A nanobody against a DUF4440 domain-containing protein

How can one small protein cover both a greasy patch and the charged surface beside it? That was the problem at this site on a DUF4440 domain-containing protein from an unclassified Oleiphilus. A helix presented valine, leucine and alanine around a polar glutamine, while nearby strands mixed hydrophobic side chains with arginines and a lysine. Nonpolar surfaces gain from being buried, but polar groups need new partners when they lose their water.

The target sequence, possibly one domain of the protein: MKRSFRRFLFLALCVLPWVTPLQAEDFNSLKRAKLTEAQSVNQLKYMMVKGFDRIKKEVVKNGSFPPFGLTLSPDAEFKAVIPDIEAKLPSQVVLVKLAESMAAIAQTRSMWAVGIMYIRAIKRDDGTYVQRIIVMTEHIAGWARHWAYPFKMEDGEFKLGTPQELEVKPVYFTKK

The starting nanobody: EVQLVESGGGLVQAGGSLRLSCVASGIDPDDPDLAWYRQPPGNERDWVATIDVVRTNYADSVKGRFTVSRDNAKNTLYLQMNSLEPEDTATYYCWDSNSFIWGQGTLVTVSS

A model of the two together, with the target as the first chain:
Amino acid sequence: MKRSFRRFLFLALCVLPWVTPLQAEDFNSLKRAKLTEAQSVNQLKYMMVKGFDRIKKEVVKNGSFPPFGLTLSPDAEFKAVIPDIEAKLPSQVVLVKLAESMAAIAQTRSMWAVGIMYIRAIKRDDGTYVQRIIVMTEHIAGWARHWAYPFKMEDGEFKLGTPQELEVKPVYFTKK
Amino acid sequence: EVQLVESGGGLVQAGGSLRLSCVASGIDPDDPDLAWYRQPPGNERDWVATIDVVRTNYADSVKGRFTVSRDNAKNTLYLQMNSLEPEDTATYYCWDSNSFIWGQGTLVTVSS
């Protein structure tokens, strides 16, 4: 028979009498105000990894994916944002609607980061096309990072190439 | 830096034609991915046409009347508008999907 260890629960109920009702809110304000560059970049990388996990599933299944948004909350919760628009419309049309949604979310200032992932083809000199995954990210701390990842399916496996980083300015969290 | 400048707007009679231009600078001429939008007075922006390296697309309301084309040497996107209707009255905008930049717009007024 298992022994009862419920005796430890009495000790866990000791309340620190100096704790104020606003301490949790003060802690959250300090976290938000004091993010370092390194912390912000790590949060962007985490959001990107989650975005690529979604892309891998879509590309393996369908050979492509429709444009989607990304959010990262202060609680490190990732969410994919699917625009409320017909998915058969051209990607340029979907991207305009998605950018509006991501800007609205960023303007609430309730998220650490926002992003957009989509496919963009380029034409080579020899007339062939290269498909790239465009990753647009912006952090509330003022960091914006954009990448273009070439990709392919090889022997049924999704493979990413070396990304090209694009210089950009933040636009979603800044006041217009 | 990407800049988009629309031109060619003006007043035209119903049934008439206009050609709009969008001169783009700061984009790769071999990698166009552009759209025409329009904003009727007092309304939201609506898409009109898209062009990329693969294909063109048109909104149902303009299909068969409007044609998008591009001159790579001039970095210019065109919108040929035929059989214009009063409902086509709007400010027309160019948008670049690479930079997410809008042009300043050109006004088209179609009188009945």

Numbering ran sequentially along each chain, with no antibody scheme. Every structure and binding outcome here came from a computer prediction, and none was measured. Each round made a mutation in the baseline, the best nanobody so far, and was compared with it.

Round 1. We began in the binder's CDR3 with F100L. The phenylalanine lay against L95 and A99 of the target's helix and I116, Y118 and M136 of its strands. The mutation was predicted to impair binding severely, and the starting design remained the baseline. The model could no longer place the nanobody reliably. Leucine is hydrophobic too, so this patch probably needed the reach and flat face of the ring.

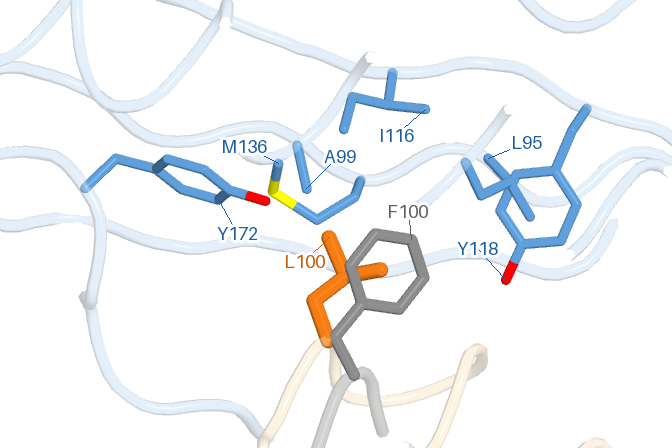
F100L near target residues L95, A99, I116, Y118 and M136, with the old side chain gray, the new one orange and the target's residues blue. Throughout, dashed lines are the polar contacts of just the one model drawn; the discussion ignores those that don't recur across predictions.

Round 2. P32A replaced a CDR1 proline that only grazed the target's R120. It was predicted to improve binding and joined the baseline. The alanine made no lasting contact, but the binder's D30 now rested against target K123 and formed a backbone-to-backbone hydrogen bond with it. Meanwhile, binder D33 lost its salt bridge to R120. Proline restricts the backbone, and removing it may have let the loop settle against the target's strand.

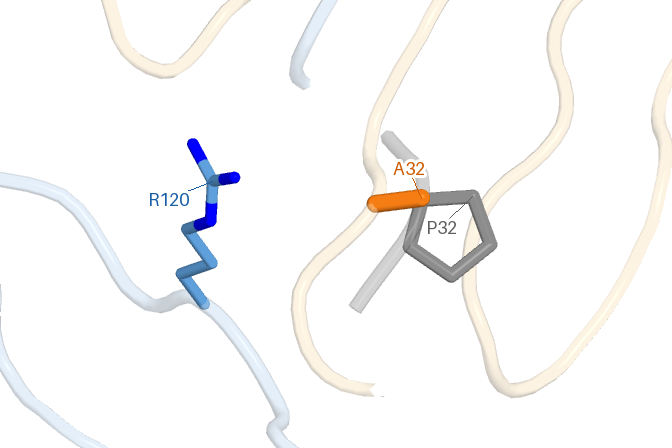
P32A beside the target's R120.

Round 3. In CDR2, R55N exchanged an arginine that had no persistent target contact for a shorter, neutral asparagine. The prediction was strongly deleterious, so the arginine stayed. Asparagine made no persistent contact either, and the interface offered no explanation for the loss.

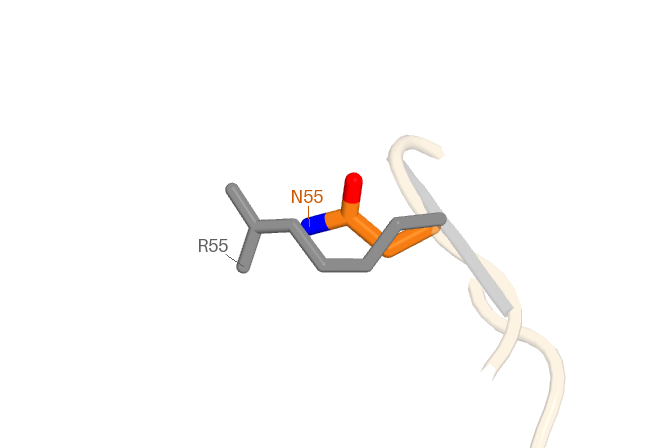
R55N, with no target residue close enough to be drawn.

Round 4. Next came L34R, at a CDR1 leucine that just brushed the target's Q92. This was predicted to impair binding greatly and was discarded. No dependable arrangement of the complex emerged. In nanobodies this position usually points into the core, so a buried charge may have disturbed the support beneath the loop.

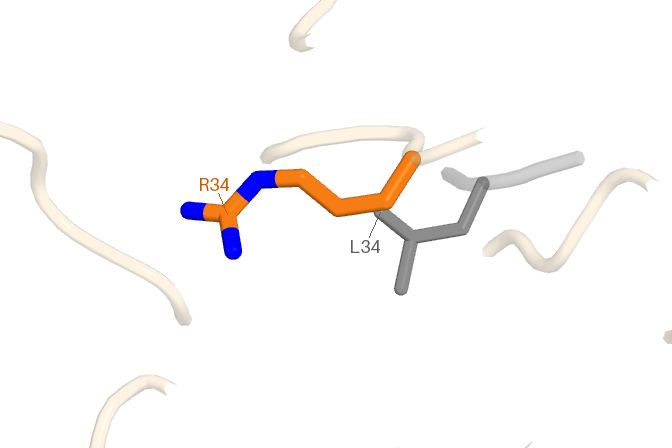
L34R, shown without target residues because none lay near enough.

Round 5. D30W changed the CDR1 aspartate that lay against target K123 and bonded to its backbone. That aspartate also sat near a like charge, the target's D125. Binding was predicted to suffer badly, and D30 was retained. The variant's placement was uncertain. Any relief from charge repulsion was perhaps outweighed by fitting a large indole where the backbones met.

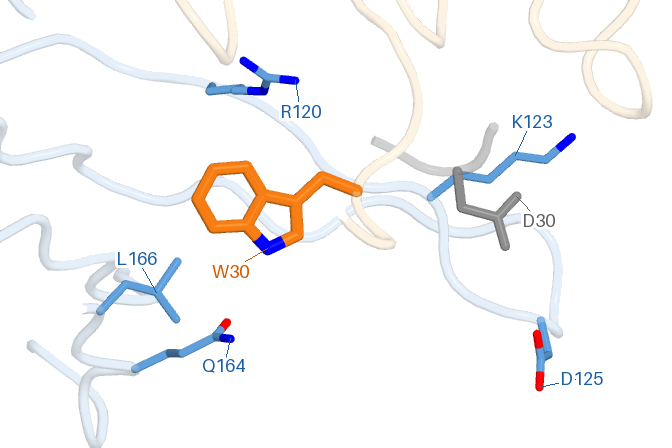
D30W laid onto the baseline's pose, near target residues R120, K123 and D125.

Round 6. We returned to CDR3 with F100H, at the ring that covered the target's L95, A99, I116, Y118 and M136. The change was predicted to be highly deleterious and was dropped. As with leucine, no convincing complex formed in the model. Histidine is aromatic but smaller and more polar, so the two substitutions together suggested a need for both size and a nonpolar face.

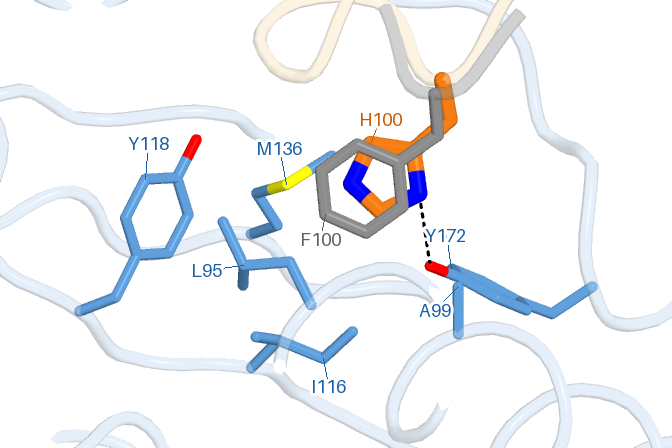
F100H among target residues L95, A99, I116, Y118 and M136.

Round 7. S97T added a methyl group to a CDR3 serine, which made a backbone hydrogen bond to target Y118 and also hydrogen-bonded to R120. Predicted binding was sharply impaired, leaving the baseline unchanged. The model found no trustworthy position for this nanobody. Threonine kept the hydroxyl, so the likely trouble was its extra bulk right beside the backbone.

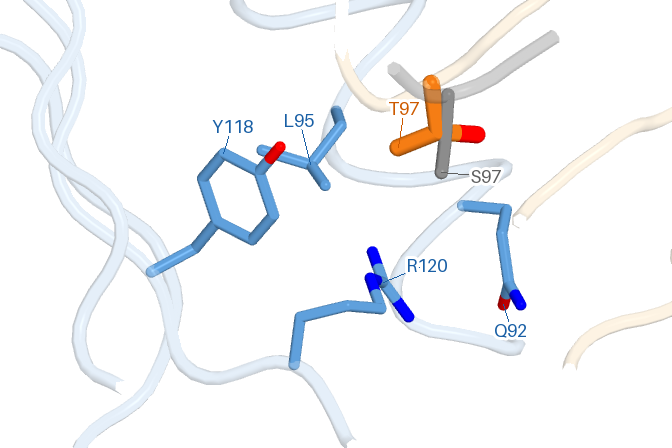
S97T with the target's Q92, L95, Y118 and R120.

Round 8. S97N put an amide in place of the same serine, with its bonds to the target's Y118 and R120. It was predicted to be very deleterious and was set aside. Again the binding geometry was unresolved. Asparagine can both donate and accept hydrogen bonds, which suggested that space mattered more here than the supply of polar groups.

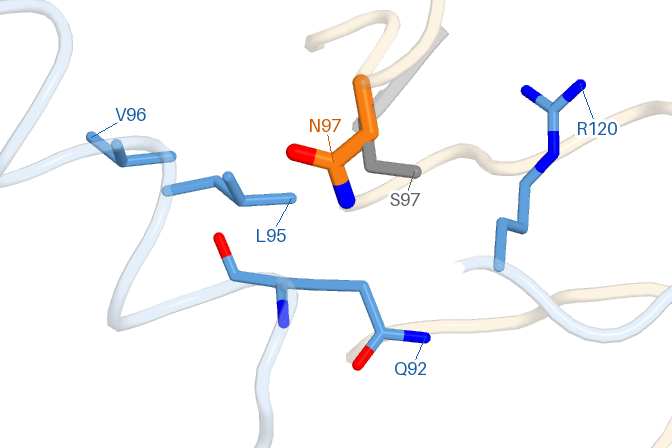
S97N with the target's Q92, L95, V96 and R120.

Round 9. At the end of CDR1, A35S added a hydroxyl to an alanine in marginal contact with target Q92. A large impairment of binding was predicted, and the alanine was kept. Serine still only skimmed Q92. Elsewhere, binder D52 gained a hydrogen bond to Q92, while binder T50 lost contact with target P90 and binder N98 with target R120. The interface seemed to have shifted, at a cost the new bond did not repay.

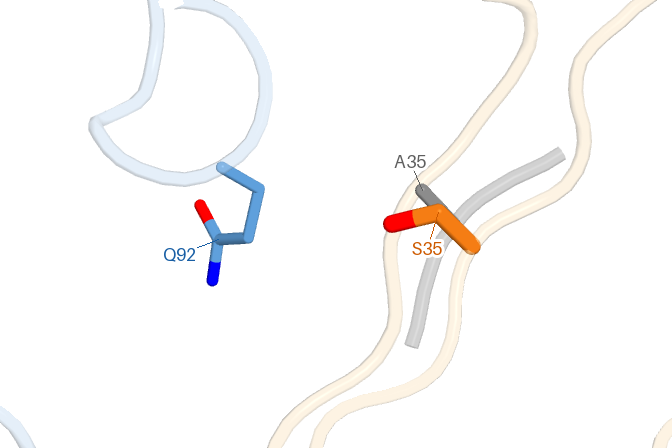
A35S next to the target's Q92.

Round 10. V54P altered a CDR2 valine that leaned on the target's Y129. The mutation was predicted to impair binding heavily and went no further. Its complex could not be modelled with confidence. Proline removes a backbone NH and constrains the turn, which might also have displaced the neighbouring binder V53 from its backbone hydrogen bond to Y129.

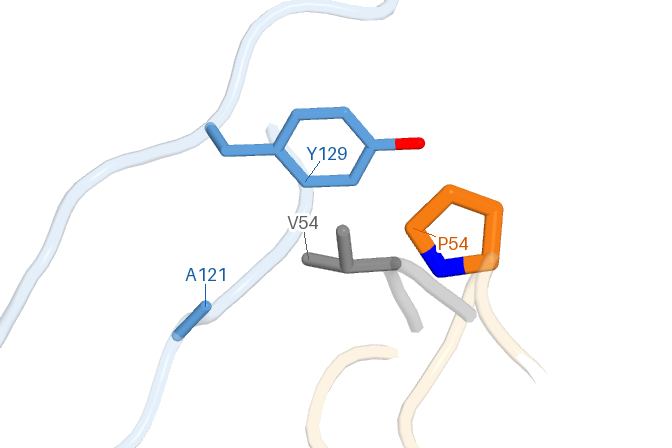
V54P laid onto the baseline's pose, near the target's A121 and Y129.

Round 11. Farther along CDR2, N57I replaced an asparagine that rested on the target's P90. This was predicted to be strongly deleterious, so N57 remained. The nanobody had no well-defined docking position. A hydrophobic side chain can suit a proline ring, but isoleucine's branched shape may have fitted poorly, or the amide may have helped organize the binder.

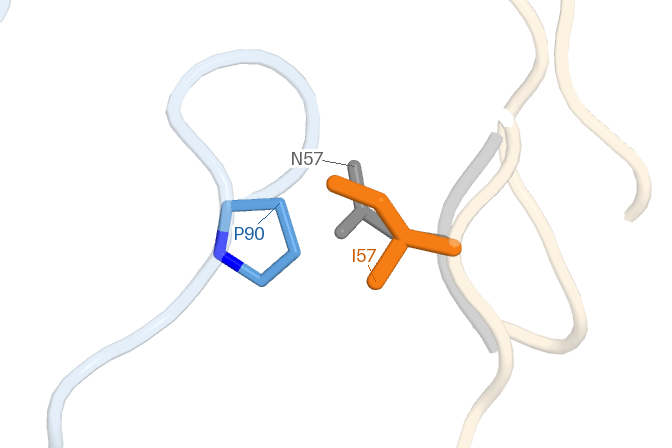
N57I beside the target's P90.

Round 12. D33R reversed the charge of a CDR1 aspartate that hydrogen-bonded to target Q92 and lay against both Q92 and R120. The model predicted a severe impairment of binding, and the baseline held. It gave no reliable picture of the complex. A long, positive side chain beside the target's R120 would plausibly bring both repulsion and crowding.

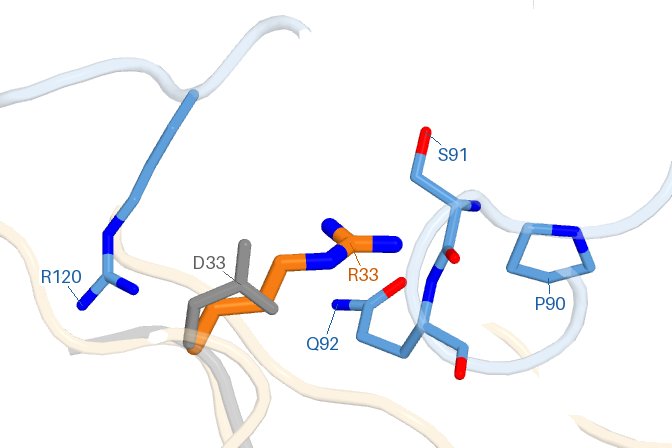
D33R laid onto the baseline's pose, near target residues P90, S91, Q92 and R120.

Round 13. D52N removed the charge from a CDR2 aspartate at the fringe of the target's Q92. The mutation was predicted to be beneficial, and the baseline became P32A/D52N. Asparagine touched Q92 just as lightly, so the contacts did not account for the gain. Possibly a neutral amide was cheaper to shield from water than a carboxylate without a positive partner on the target.

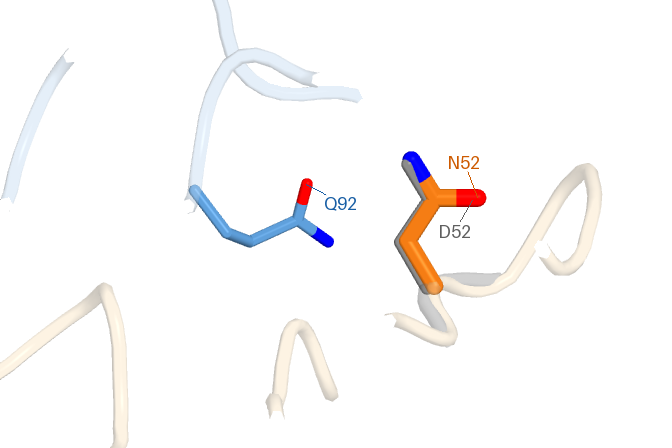
D52N next to the target's Q92.

Round 14. D33N made the same acid-to-amide exchange in CDR1, where the aspartate hydrogen-bonded to target Q92 and also contacted R120. Here it was predicted to be highly deleterious and was rejected. Asparagine still touched Q92, but the hydrogen bond and the R120 contact were gone. Binder D31 also lost its salt bridge to target R132, and binder W95 parted from target Q92 and L95. The carboxylate appeared to hold a wider network in place.

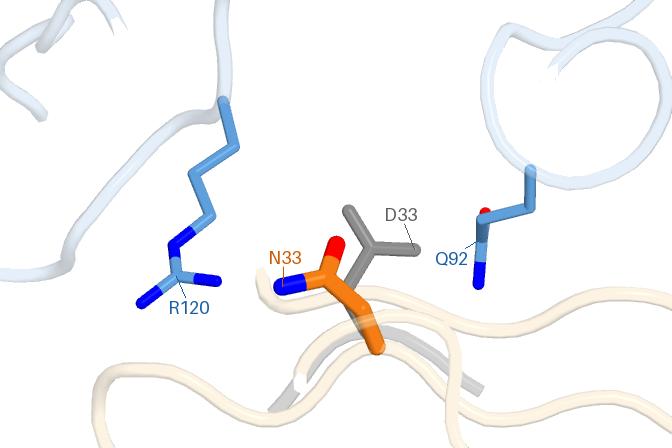
D33N with the target's Q92 and R120.

Round 15. S97L introduced a hydrophobic side chain at the CDR3 serine, whose contact in this baseline was its backbone hydrogen bond to target Y118. Binding was predicted to be greatly impaired, and the serine stayed. The model could not settle on a credible complex. Polar and nonpolar replacements had now fared alike, and their common feature, greater size, was the probable cause.

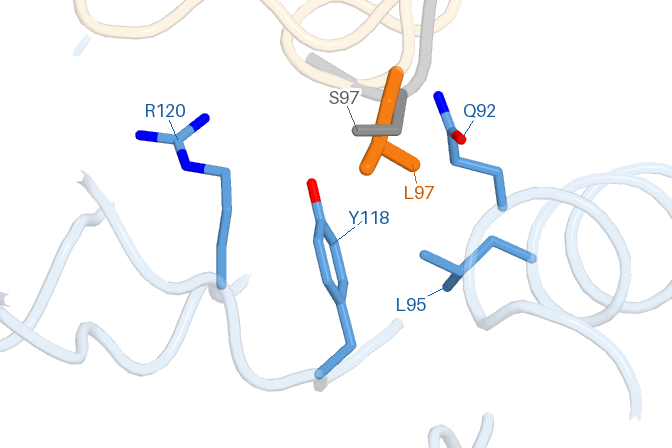
S97L with the target's Q92, L95, Y118 and R120.

Round 16. In CDR1, D31Q replaced an aspartate that formed salt bridges with the target's R120 and R132 and lay against I122. Its predicted effect was severely deleterious, so D31 was preserved. Glutamine kept the I122 contact and hydrogen-bonded to R120, but the salt bridges disappeared, as did the contact of binder T50 with target P90. A neutral amide was apparently a poor substitute for a negative charge facing these arginines.

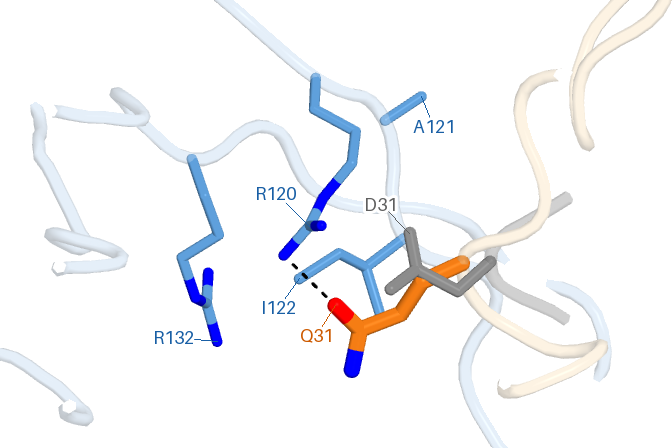
D31Q with the target's R120, A121, I122 and R132.

Round 17. S97G removed the side chain from the CDR3 serine whose backbone bonded to target Y118. It was predicted to improve binding and was carried forward, giving P32A/D52N/S97G. Glycine kept that bond and added a backbone hydrogen bond to target R120. This fitted the results for threonine, asparagine and leucine: the loop probably needed to bring its main chain close, and glycine gave it room and flexibility.

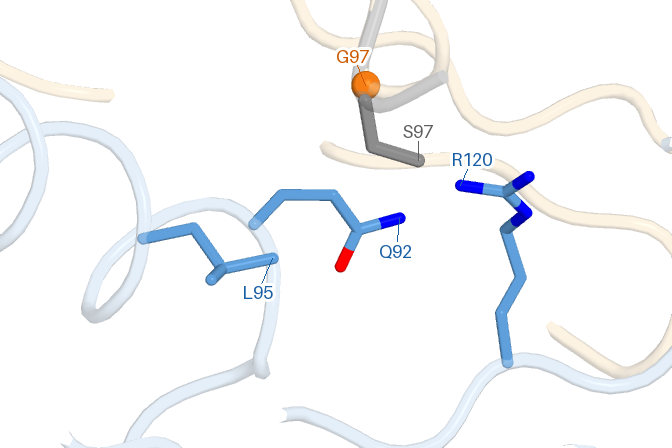
S97G with the target's Q92, L95 and R120.

Round 18. D33N was tried on this new baseline, where the aspartate still hydrogen-bonded to target Q92 and lay against Q92 and R120. Once more it was predicted to impair binding severely, and it was not kept. This time even the nanobody's placement was in doubt. Together with D33R, the result pointed to a need for the carboxylate, even without a salt bridge.

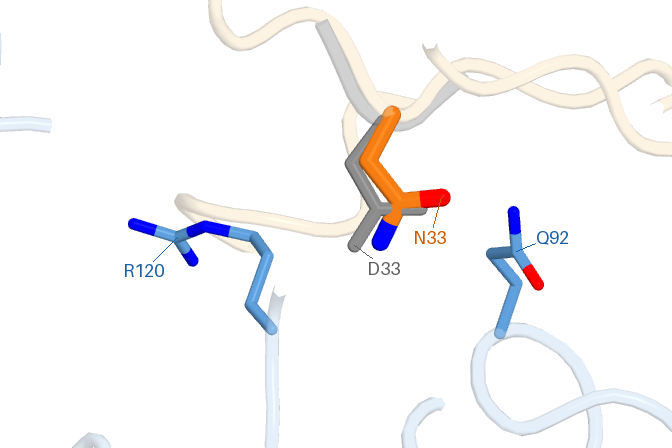
D33N laid onto the baseline's pose, near the target's Q92 and R120.

The best design overall was P32A/D52N/S97G. It was predicted to bind far better than the starting nanobody, and its interface was modelled with confidence.

Its sequence: EVQLVESGGGLVQAGGSLRLSCVASGIDPDDADLAWYRQPPGNERDWVATINVVRTNYADSVKGRFTVSRDNAKNTLYLQMNSLEPEDTATYYCWDGNSFIWGQGTLVTVSS

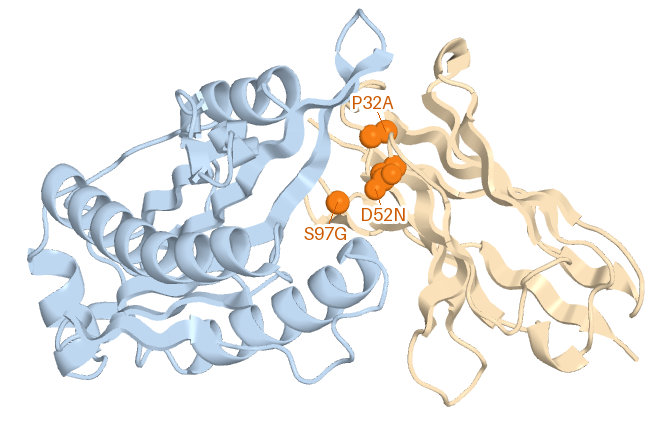
The whole final complex, with the target pale blue, the binder pale orange and the mutated positions 32, 52 and 97 as orange spheres.

So what did this target want? On its hydrophobic side, the predictions favored a large, nonpolar ring at binder position 100, where phenylalanine covered target L95, A99, Y118 and M136. The binder's Y37, W47, W95 and W102 lined the helix around target V93 and V96, and its V53 met target A121, K123 and Y129, though none of these was varied.

On the polar side, the predictions favored aspartate at binder position 31, facing target R120 and R132, and at 33, bonding to target Q92. At 52 they preferred neutral asparagine. They also favored close backbone approaches, with glycine at 97 bonding to target Y118 and R120, and alanine at 32 apparently letting binder D30 pair with target K123.

The changes to avoid, by these predictions, were larger side chains at binder position 97, a smaller or more polar one at 100, and loss of the negative charge at 31 or 33. Tryptophan at 30, proline at 54 and isoleucine at 57 were also disfavored. So were the substitutions tried at the binder's L34, A35 and R55, a reminder that residues with little or no target contact could still weigh heavily on predicted binding.